Mutating a minibinder against a Micromonospora dihydrodipicolinate reductase C-terminal domain-containing protein

The target is a dihydrodipicolinate reductase C-terminal domain-containing protein from Micromonospora.

Target sequence: MTGSSAPVAGVVGATGRFGAALCSALESAGVSIGLRASRAGWTVVEPPTVVFDVSGPECFDRTVRLCRQWSAALVYAVSAVPDAHADRLRQLGRELPVVRATNLSIGHWIQVRLLEAVASLGPSLPVLPVAAVWERHPVTKADRPSASARELAEVWRASSGAPAADLTSVRAGHPVSDHAVQLDLPDESVTIAHAVTGIGAAVRGALLLLPWVSTAPTGLVTAHHIYEDIVAKGARHAASPHH

Starting binder sequence: MLEEVIEILKRAWKGRHQLKWLKIDGREYLLVITEEGNKIVLDREDRPVAKIEDDKVYPIPLR

Predicted structure:
């Protein structure tokens, strides 16, 4: 079963919890893994065509260098990206397909879409809701509030024109990642909530990116852009696709 | 010869190999270990700067 056009995955951060789960999922899906990289070294069985960097910012220079060497597309799934690295991802996007994925969970994408839909009605609503963002993570999480909580608050502000939503962070419990946006109206409220109960959520999100990225043109996009494009193309699947 | 090392690297990049990151006097180098056992050290600009044979370092002159 050989296809000269079949993607070959690379995983930077392959021995971390998420990286190991991603490798297992890629194998179960029949995807060749040509690169497994860790701090101990980089083992190449076959040059990758798509590299998932799920490690940390310390590997950034190495990942970019090797993606250039192999002309491999990059899915950069390291959270909290410094401005200097963000600029260099844009620059790399002039040479290669690059995906920036700060949160790979499909559920997070759905949550953002729902929030945007409500926020876009803002000028037409008789009363604009007052928004607050709640998030809960284990006591071991260093950043407060979470990157996803900041993103939800910014989505509300940018899409509705309202002041920044209040943010409440809870550090309690074991491996959970919970986010809710509470939208208060007179005498009622609406809550848009997302909860992660396992690492598989982000792993599935990463796998959905692979076919798209494998044939992507040069450019920098977000994982959410890709999920939107997949849905749009799926709606037109019965007709002859054009692109 | 530099040209011979460049050809070894071209083959290596297309096949099996190991990569290790070396830090020497604050500078980072990339050690490429080819399937055939060649050990070539690259600087940050991907220029070959040394070859390792029998645990000895042989500098590669620039041209």
């Amino acid at each position: 079963m050989t296809g000269s056009s079949a993607p070959v995955a690379g995983v930077v951060g392959a021995t971390g919890r998420f990286g190991a789960a991603l490798c297992s999922a890629l194998e179960s899906a029949g995807v060749s893994i040509g690169l497994r990289a860790s701090r101990a070294g980089w083992t190449v069985v076959e040059p990758p065509t798509v590299v998932f960097d799920v490690s940390g910012p310390e590997c950034f220079d190495r990942t970019v260098r090797l993606c250039r060497q192999w002309s491999a597309a990059l899915v950069y799934a390291v959270s909290a990206v410094p401005d200097a690295h963000a600029d260099r991802l844009r620059q790399l996007g002039r040479e290669l397909p690059v995906v920036r994925a700060t949160n790979l969970s499909i559920g997070h994408w759905i949550q953002v879409r729902l929030l945007e839909a409500v926020a876009s009605l803002g000028p037409s609503l008789p009363v604009l809701p007052v928004a607050a963002v709640w998030e809960r993570h284990p006591v071991t999480k260093a950043d407060r509030p979470s990157a996803s909580a900041r993103e939800l608050a910014e989505v509300w502000r940018a899409s509705s024109g309202a002041p920044a939503a209040d943010l409440t962070s809870v550090r309690a419990g074991h491996p959970v990642s919970d986010h809710a946006v509470q939208l208060d109206l007179p005498d009622e409220s609406v809550t848009i909530a997302h909860a992660v109960t396992g690492i598989g959520a982000a792993v599935r999100g990463a796998l959905l990116l692979l076919p798209w990225v494998s044939t992507a043109p040069t450019g920098l996009v977000t994982a959410h852009h890709i999920y939107e494009d997949i849905v749009a193309k799926g709606a037109r699947h019965a007709a002859s696709p054009h692109h | 010869m530099l040209e011979e090392v460049i050809e070894i690297l071209k083959r290596a990049w297309k096949g099996r190999h190991q990569l290790k990151w070396l830090k020497i006097d604050g500078r980072e180098y990339l050690l490429v270990i080819t399937e055939e056992g060649n050990k070539i050290v690259l600087d940050r600009e991907d220029r070959p700067v040394a070859k390792i044979e029998d645990d000895k370092v042989y500098p590669i002159p620039l041209r």

All structures and binding effects described here are computed predictions, not experimental findings.

1. Relative to the starting binder, our initial working design, His17Ile+Arg27Lys is predicted to weaken the association greatly. The binder's His17, in its first strand, rests against target Val44 and pairs with it through backbone hydrogen bonding, while Arg27, in the second strand, has no lasting target contact. The variant cannot be placed reliably on the target. Position 17 is the likelier cause, although the mutations are not separated here, and both are discarded.

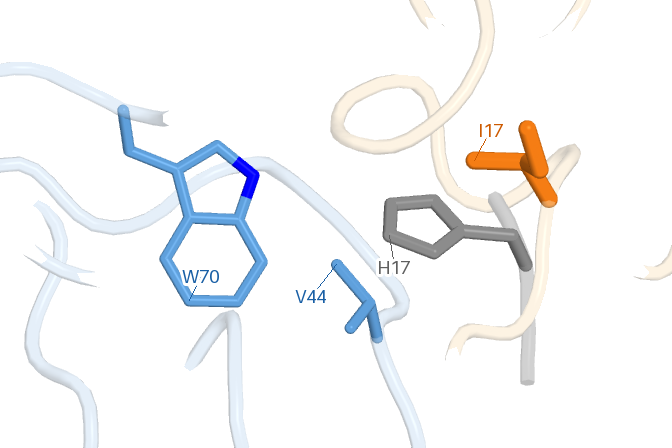
His17Ile laid onto the earlier design's pose near target Val44 and Trp70, with the old side chain gray, the new one orange and target residues blue. Here and below, any dashes link polar atoms that lie close in one sampled model; only those that persist from model to model count as bonds in the text.

2. With Lys14Ser+Asp46Pro, predicted binding gets much worse. The binder's Lys14, in the first helix, only grazes target Pro47, but Asp46 forms a salt bridge from a loop to target Arg65. Proline removes that charge and constrains the loop, which may be why no dependable binding mode emerges, though serine could contribute too. The working design is unchanged.

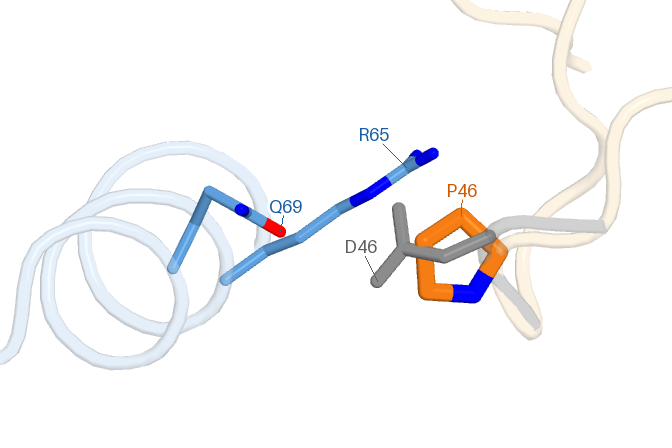
Asp46Pro laid onto the earlier design's pose, with target Arg65 and Gln69.

3. For His17Tyr+Gln18Arg, the predicted verdict is an improved binder. Tyr17 keeps the backbone pairing and packing with target Val44 and adds a hydrogen bond to target Trp70. Next along the strand, Arg18 lies against target Thr43, where glutamine only brushed Trp42 and Thr43. The gain comes even though the binder's Trp13 loses its packing with target Leu66, and its Trp21 with target Arg65. Either mutation could be responsible, and both enter the working design.

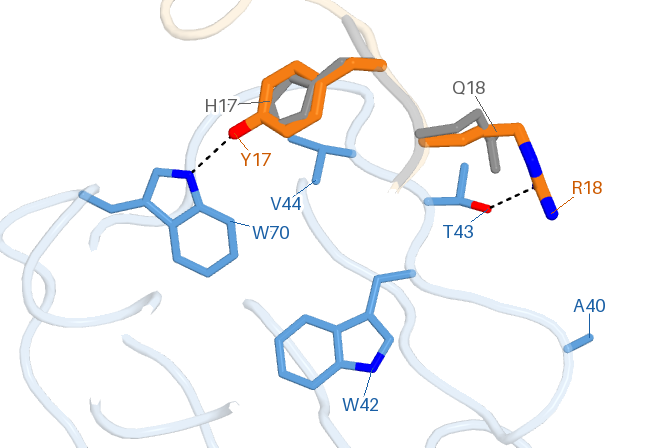
His17Tyr+Gln18Arg with target Ala40, Trp42, Thr43, Val44 and Trp70.

4. Compared with the new working design, Arg18Gln leaves the predicted association essentially unaltered. Restoring glutamine trades the packing on target Thr43 for glancing contact with Trp42 and Thr43. Since this costs nothing evident, Tyr17 probably supplied the previous gain. The working design keeps Arg18.

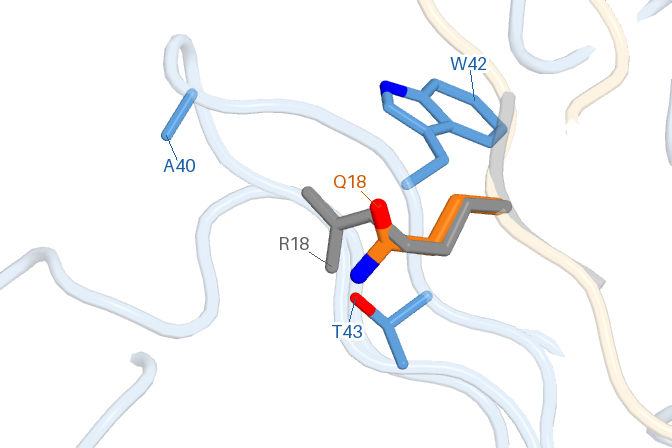
Arg18Gln with target Ala40, Trp42 and Thr43.

5. When it comes to Tyr17Ile, modelled binding gets far worse. Tyrosine engages target Val44 and Trp70, whereas the isoleucine variant has no trustworthy placement, echoing variant 1 without a second mutation. Isoleucine branches at the beta carbon, right beside the backbone. That shape usually suits strands, but here it may crowd the pairing with Val44. Tyr17 stays.

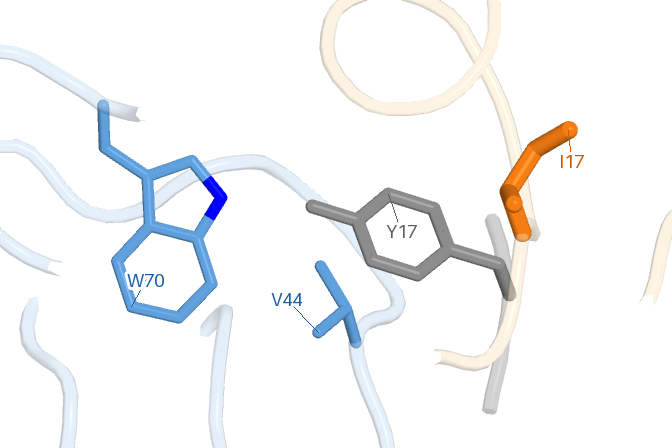
Tyr17Ile laid onto the earlier design's pose, with target Val44 and Trp70.

6. The Tyr17Leu variant is predicted to be a better binder. Leu17 gives up the hydrogen bond to target Trp70 but preserves the packing and backbone pairing with Val44. Meanwhile, the binder's Trp13, in the first helix, regains contact with target Leu66, settles against Trp70 and makes a backbone hydrogen bond with it. The smaller residue may let this helix seat more closely. Leucine and isoleucine are isomers, so their opposite outcomes point to shape rather than hydrophobicity alone. Leu17 is carried forward.

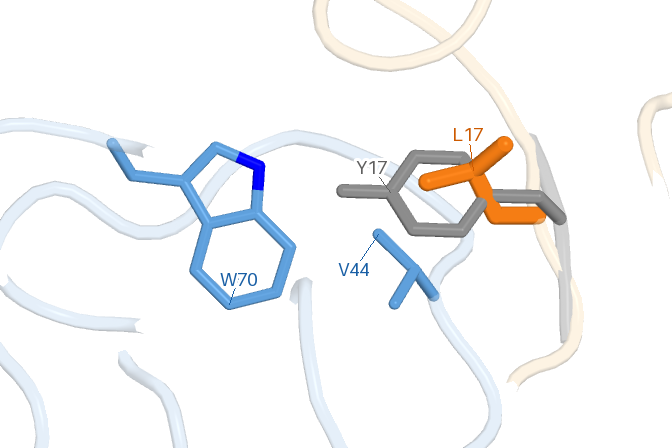
Tyr17Leu with target Val44 and Trp70.

7. Relative to the working design, Asp43Phe sharply weakens the predicted association. The binder's Asp43 sits in a loop and has a backbone hydrogen bond with target Arg65; with phenylalanine, the complex becomes uncertain. A backbone bond need not depend on the side chain, so the effect may be indirect, with a bulky ring disturbing a loop shaped around a small polar residue. Asp43 is retained.

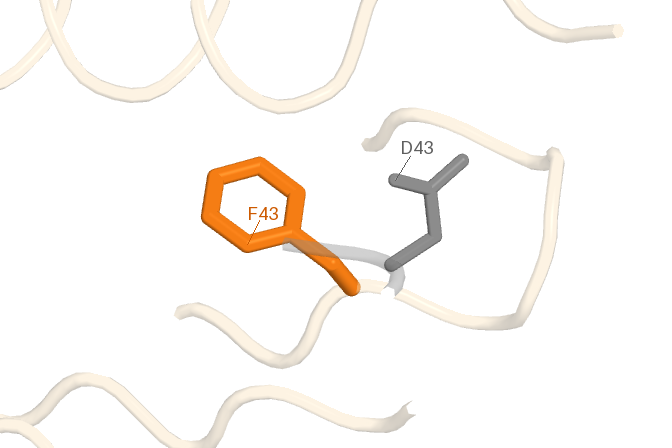
Asp43Phe laid onto the earlier design's pose, with no target residue close enough to be drawn.

8. With Ile6Glu+Arg18Gln, predicted binding gets better. Position 6, in the binder's first helix, has no persistent target contact as either residue. Arg18 by now only skims target Trp42, whereas Gln18 packs against Thr43 and hydrogen-bonds to it, a natural pairing of amide and hydroxyl chemistry. However, Arg18Gln alone was neutral when position 17 was tyrosine, so the gain could reflect its new neighbor, an indirect effect of Glu6, or both. The pair joins the working design.

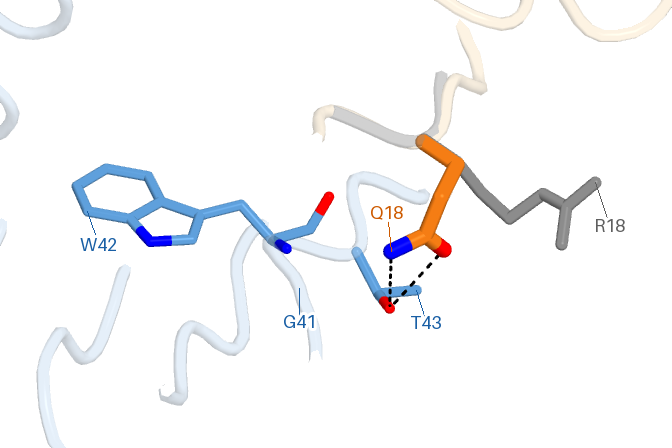
Arg18Gln with target Gly41, Trp42 and Thr43.

9. For Leu19Val, the prediction is a severely impaired binder. Leu19, in the binder's first strand, pairs its backbone with target Trp42 and nestles among Trp42, Val44 and Leu66. Valine is also hydrophobic, yet gives no convincing complex. Shorter and beta-branched, it probably cannot fill the same space between the target's strand and helix. Leu19 stays.

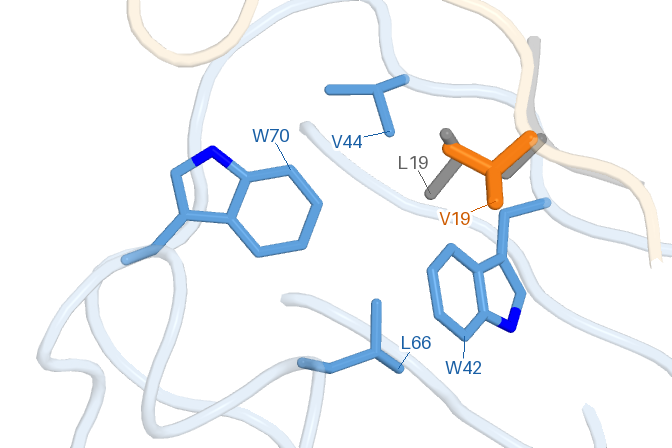
Leu19Val with target Trp42, Val44, Leu66 and Trp70.

10. Against the working design, Arg16Gln+Glu28Leu is predicted to weaken the association greatly. At binder loop position 16, glutamine leans on target Val45 just as arginine does. In the second strand, however, Glu28's salt bridge with target Arg62 gives way to faint contact between leucine and Arg62 and Arg65. The lost charge pair is the more plausible explanation, though it is not tested alone. Neither mutation is kept.

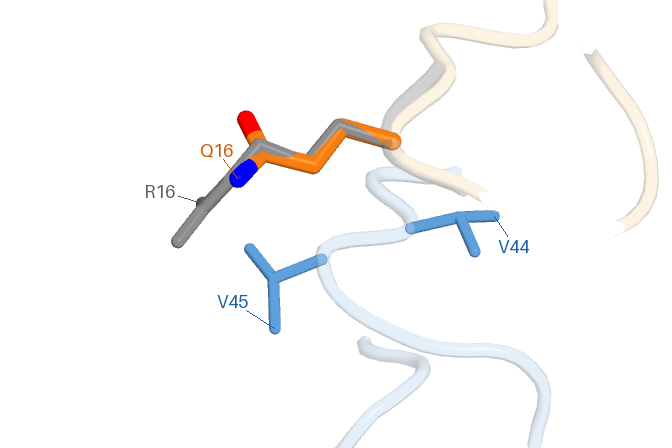
Arg16Gln with target Val44 and Val45.

11. As for Leu42Asn+Arg44Ile, computed binding gets much worse. Binder Leu42, in the third strand, and Arg44, in the following loop, have only marginal contact with target Arg65, so direct contacts do not explain why the variant lacks a reliable placement. The mutations may instead upset the local fold around the binder's Asp43 and Asp46. Both are discarded.

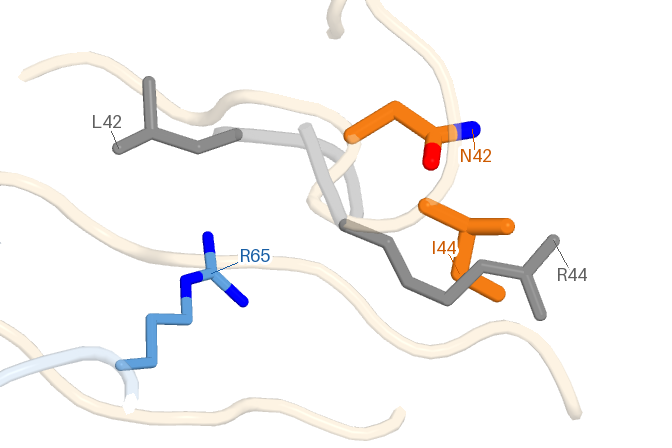
Leu42Asn+Arg44Ile laid onto the earlier design's pose, with target Arg65.

12. The Leu19Glu+Glu28Arg variant is predicted to be a far poorer binder, and no credible binding mode is found. Glu19 would bring a charge into the hydrophobic patch that leucine occupies among target Trp42, Val44 and Leu66. Arg28 would replace the salt bridge to target Arg62 with facing positive charges. Either might suffice, and the working design takes neither.

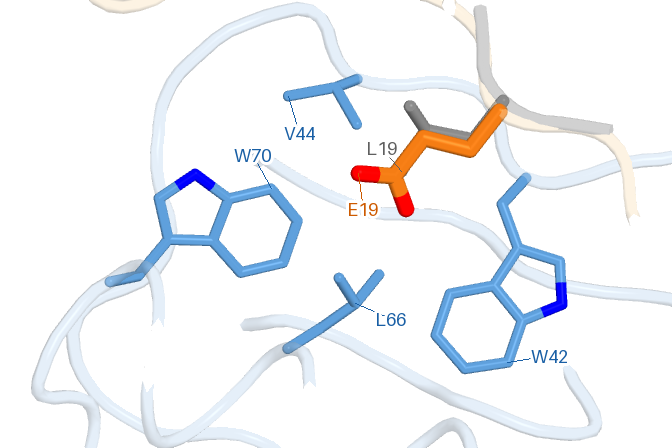
Leu19Glu laid onto the earlier design's pose, with target Trp42, Val44, Leu66 and Trp70.

13. Relative to the working design, Trp21Tyr markedly weakens the modelled association. Trp21, in the binder's first strand, lies against target Trp42, Arg62 and Arg65. Tyrosine still meets Trp42 and Arg62 but no longer packs with Arg65. Aromatic character alone is evidently insufficient, and the broader indole probably covers this tryptophan and arginine surface better. Trp21 is retained.

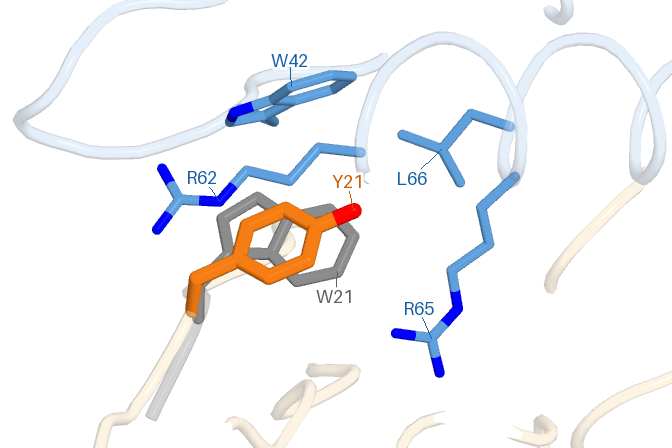
Trp21Tyr with target Trp42, Arg62, Arg65 and Leu66.

14. With Arg44Glu, predicted binding stays about where it was. Reversing this binder loop charge near target Arg65 might seem attractive, but glutamate, like arginine, only grazes it and forms no salt bridge. Charge at position 44 appears to matter little, and Arg44 remains.

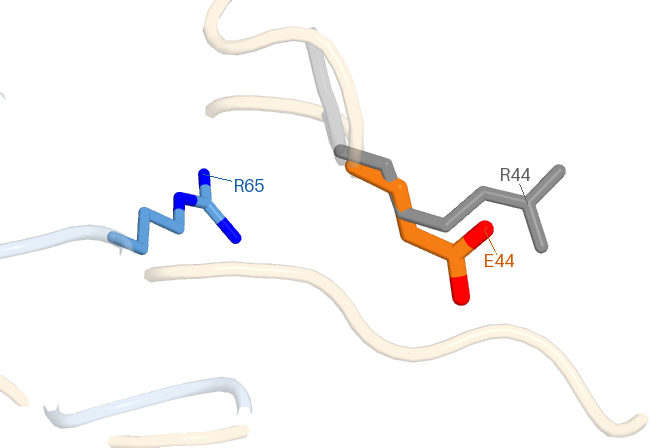
Arg44Glu with target Arg65.

15. For Trp13Asn, the predicted verdict is a badly impaired binder. The binder's Trp13 spreads across Leu66, Gln69 and Trp70 on the target's helix and has a backbone hydrogen bond with Trp70. The asparagine variant cannot be positioned with confidence, probably because a small polar side chain cannot replace that broad packing surface. Trp13 stays.

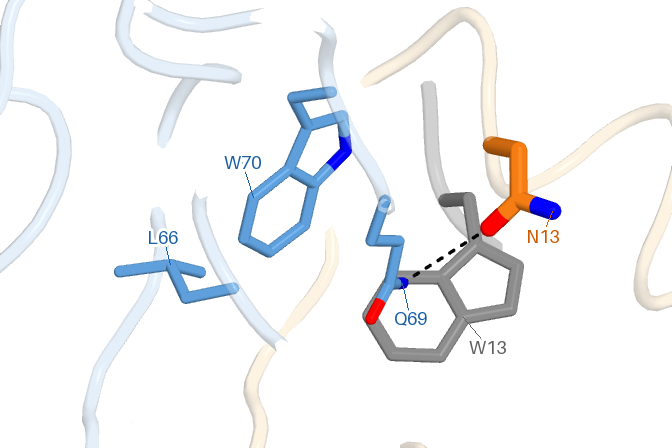
Trp13Asn with target Leu66, Gln69 and Trp70.

16. Compared with the working design, Leu42Met+Asp43Asn does not appreciably alter the predicted association. Met42 stays hydrophobic and just brushes target Arg65, as leucine does, while Asn43 preserves the backbone hydrogen bond with Arg65. Taken with Asp43Phe, this suggests that binder position 43 needs a small polar residue more than a negative charge. With no gain, neither mutation is adopted.

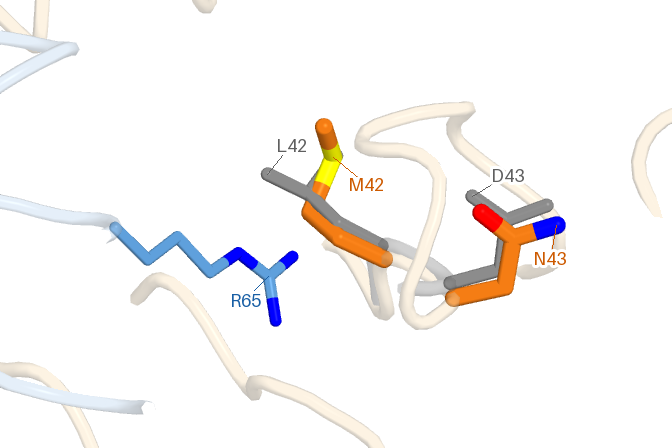
Leu42Met+Asp43Asn with target Arg65.

17. When it comes to Trp13Tyr+Gly15Leu, predicted binding gets far worse, and the binder's placement becomes uncertain. Tyrosine offers a smaller ring than Trp13 to target Leu66, Gln69 and Trp70. The binder's Gly15 lies in a loop that skirts target Val44, Glu46 and Pro47, where leucine could crowd the target or strain the turn. The effects cannot be separated, and both mutations are dropped.

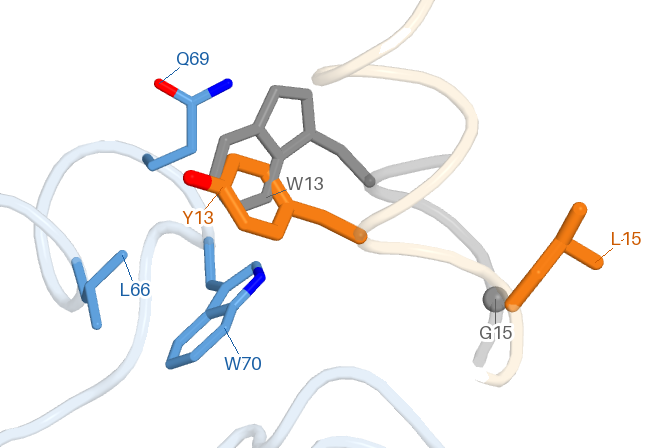
Trp13Tyr+Gly15Leu with target Leu66, Gln69 and Trp70.

The best design overall is variant 8, which has a confidently modelled interface and is predicted to bind far better than the starting binder. Its net mutations are Ile6Glu+His17Leu, since position 18 has returned to glutamine.

Final binder sequence: MLEEVEEILKRAWKGRLQLKWLKIDGREYLLVITEEGNKIVLDREDRPVAKIEDDKVYPIPLR

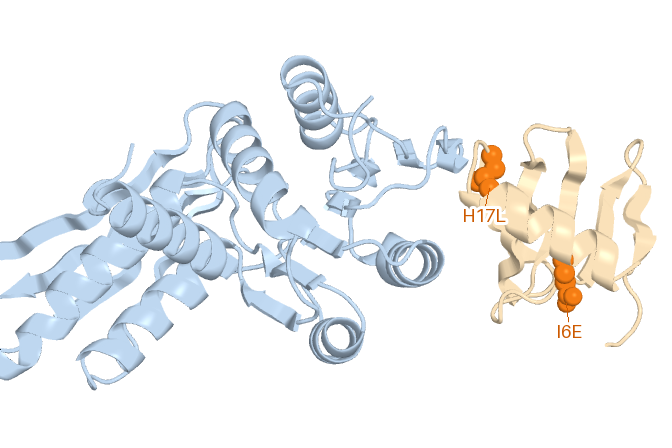
The whole final complex, with the target pale blue, the binder pale orange and side chains that differ from the start as orange spheres.

Against this target, the predictions favor a binder strand that pairs its backbone with target Trp42 and Val44 through positions 19 and 17. Leucine is the best residue tried at both, and the beta-branched substitutions Ile17 and Val19 fare badly. Between them, Gln18 can hydrogen-bond to target Thr43, although arginine is also tolerated. Large aromatic surfaces are favored on either side: binder Trp13 against target Leu66, Gln69 and Trp70, and binder Trp21 against target Trp42, Arg62 and Arg65.

The predictions also favor keeping acidic partners for the target's arginines, binder Glu28 for Arg62 and Asp46 for Arg65, though that evidence comes only from paired mutations. In the final model, binder Leu30 adds packing with target Arg65, and Arg16 with target Val45. Binder position 43 accepts aspartate or asparagine, and position 44 either charge. The changes to avoid are shrinking either tryptophan, putting a bulky ring at position 43 and, less certainly, placing charge at 19, replacing Gly15 with a large residue or making position 42 polar.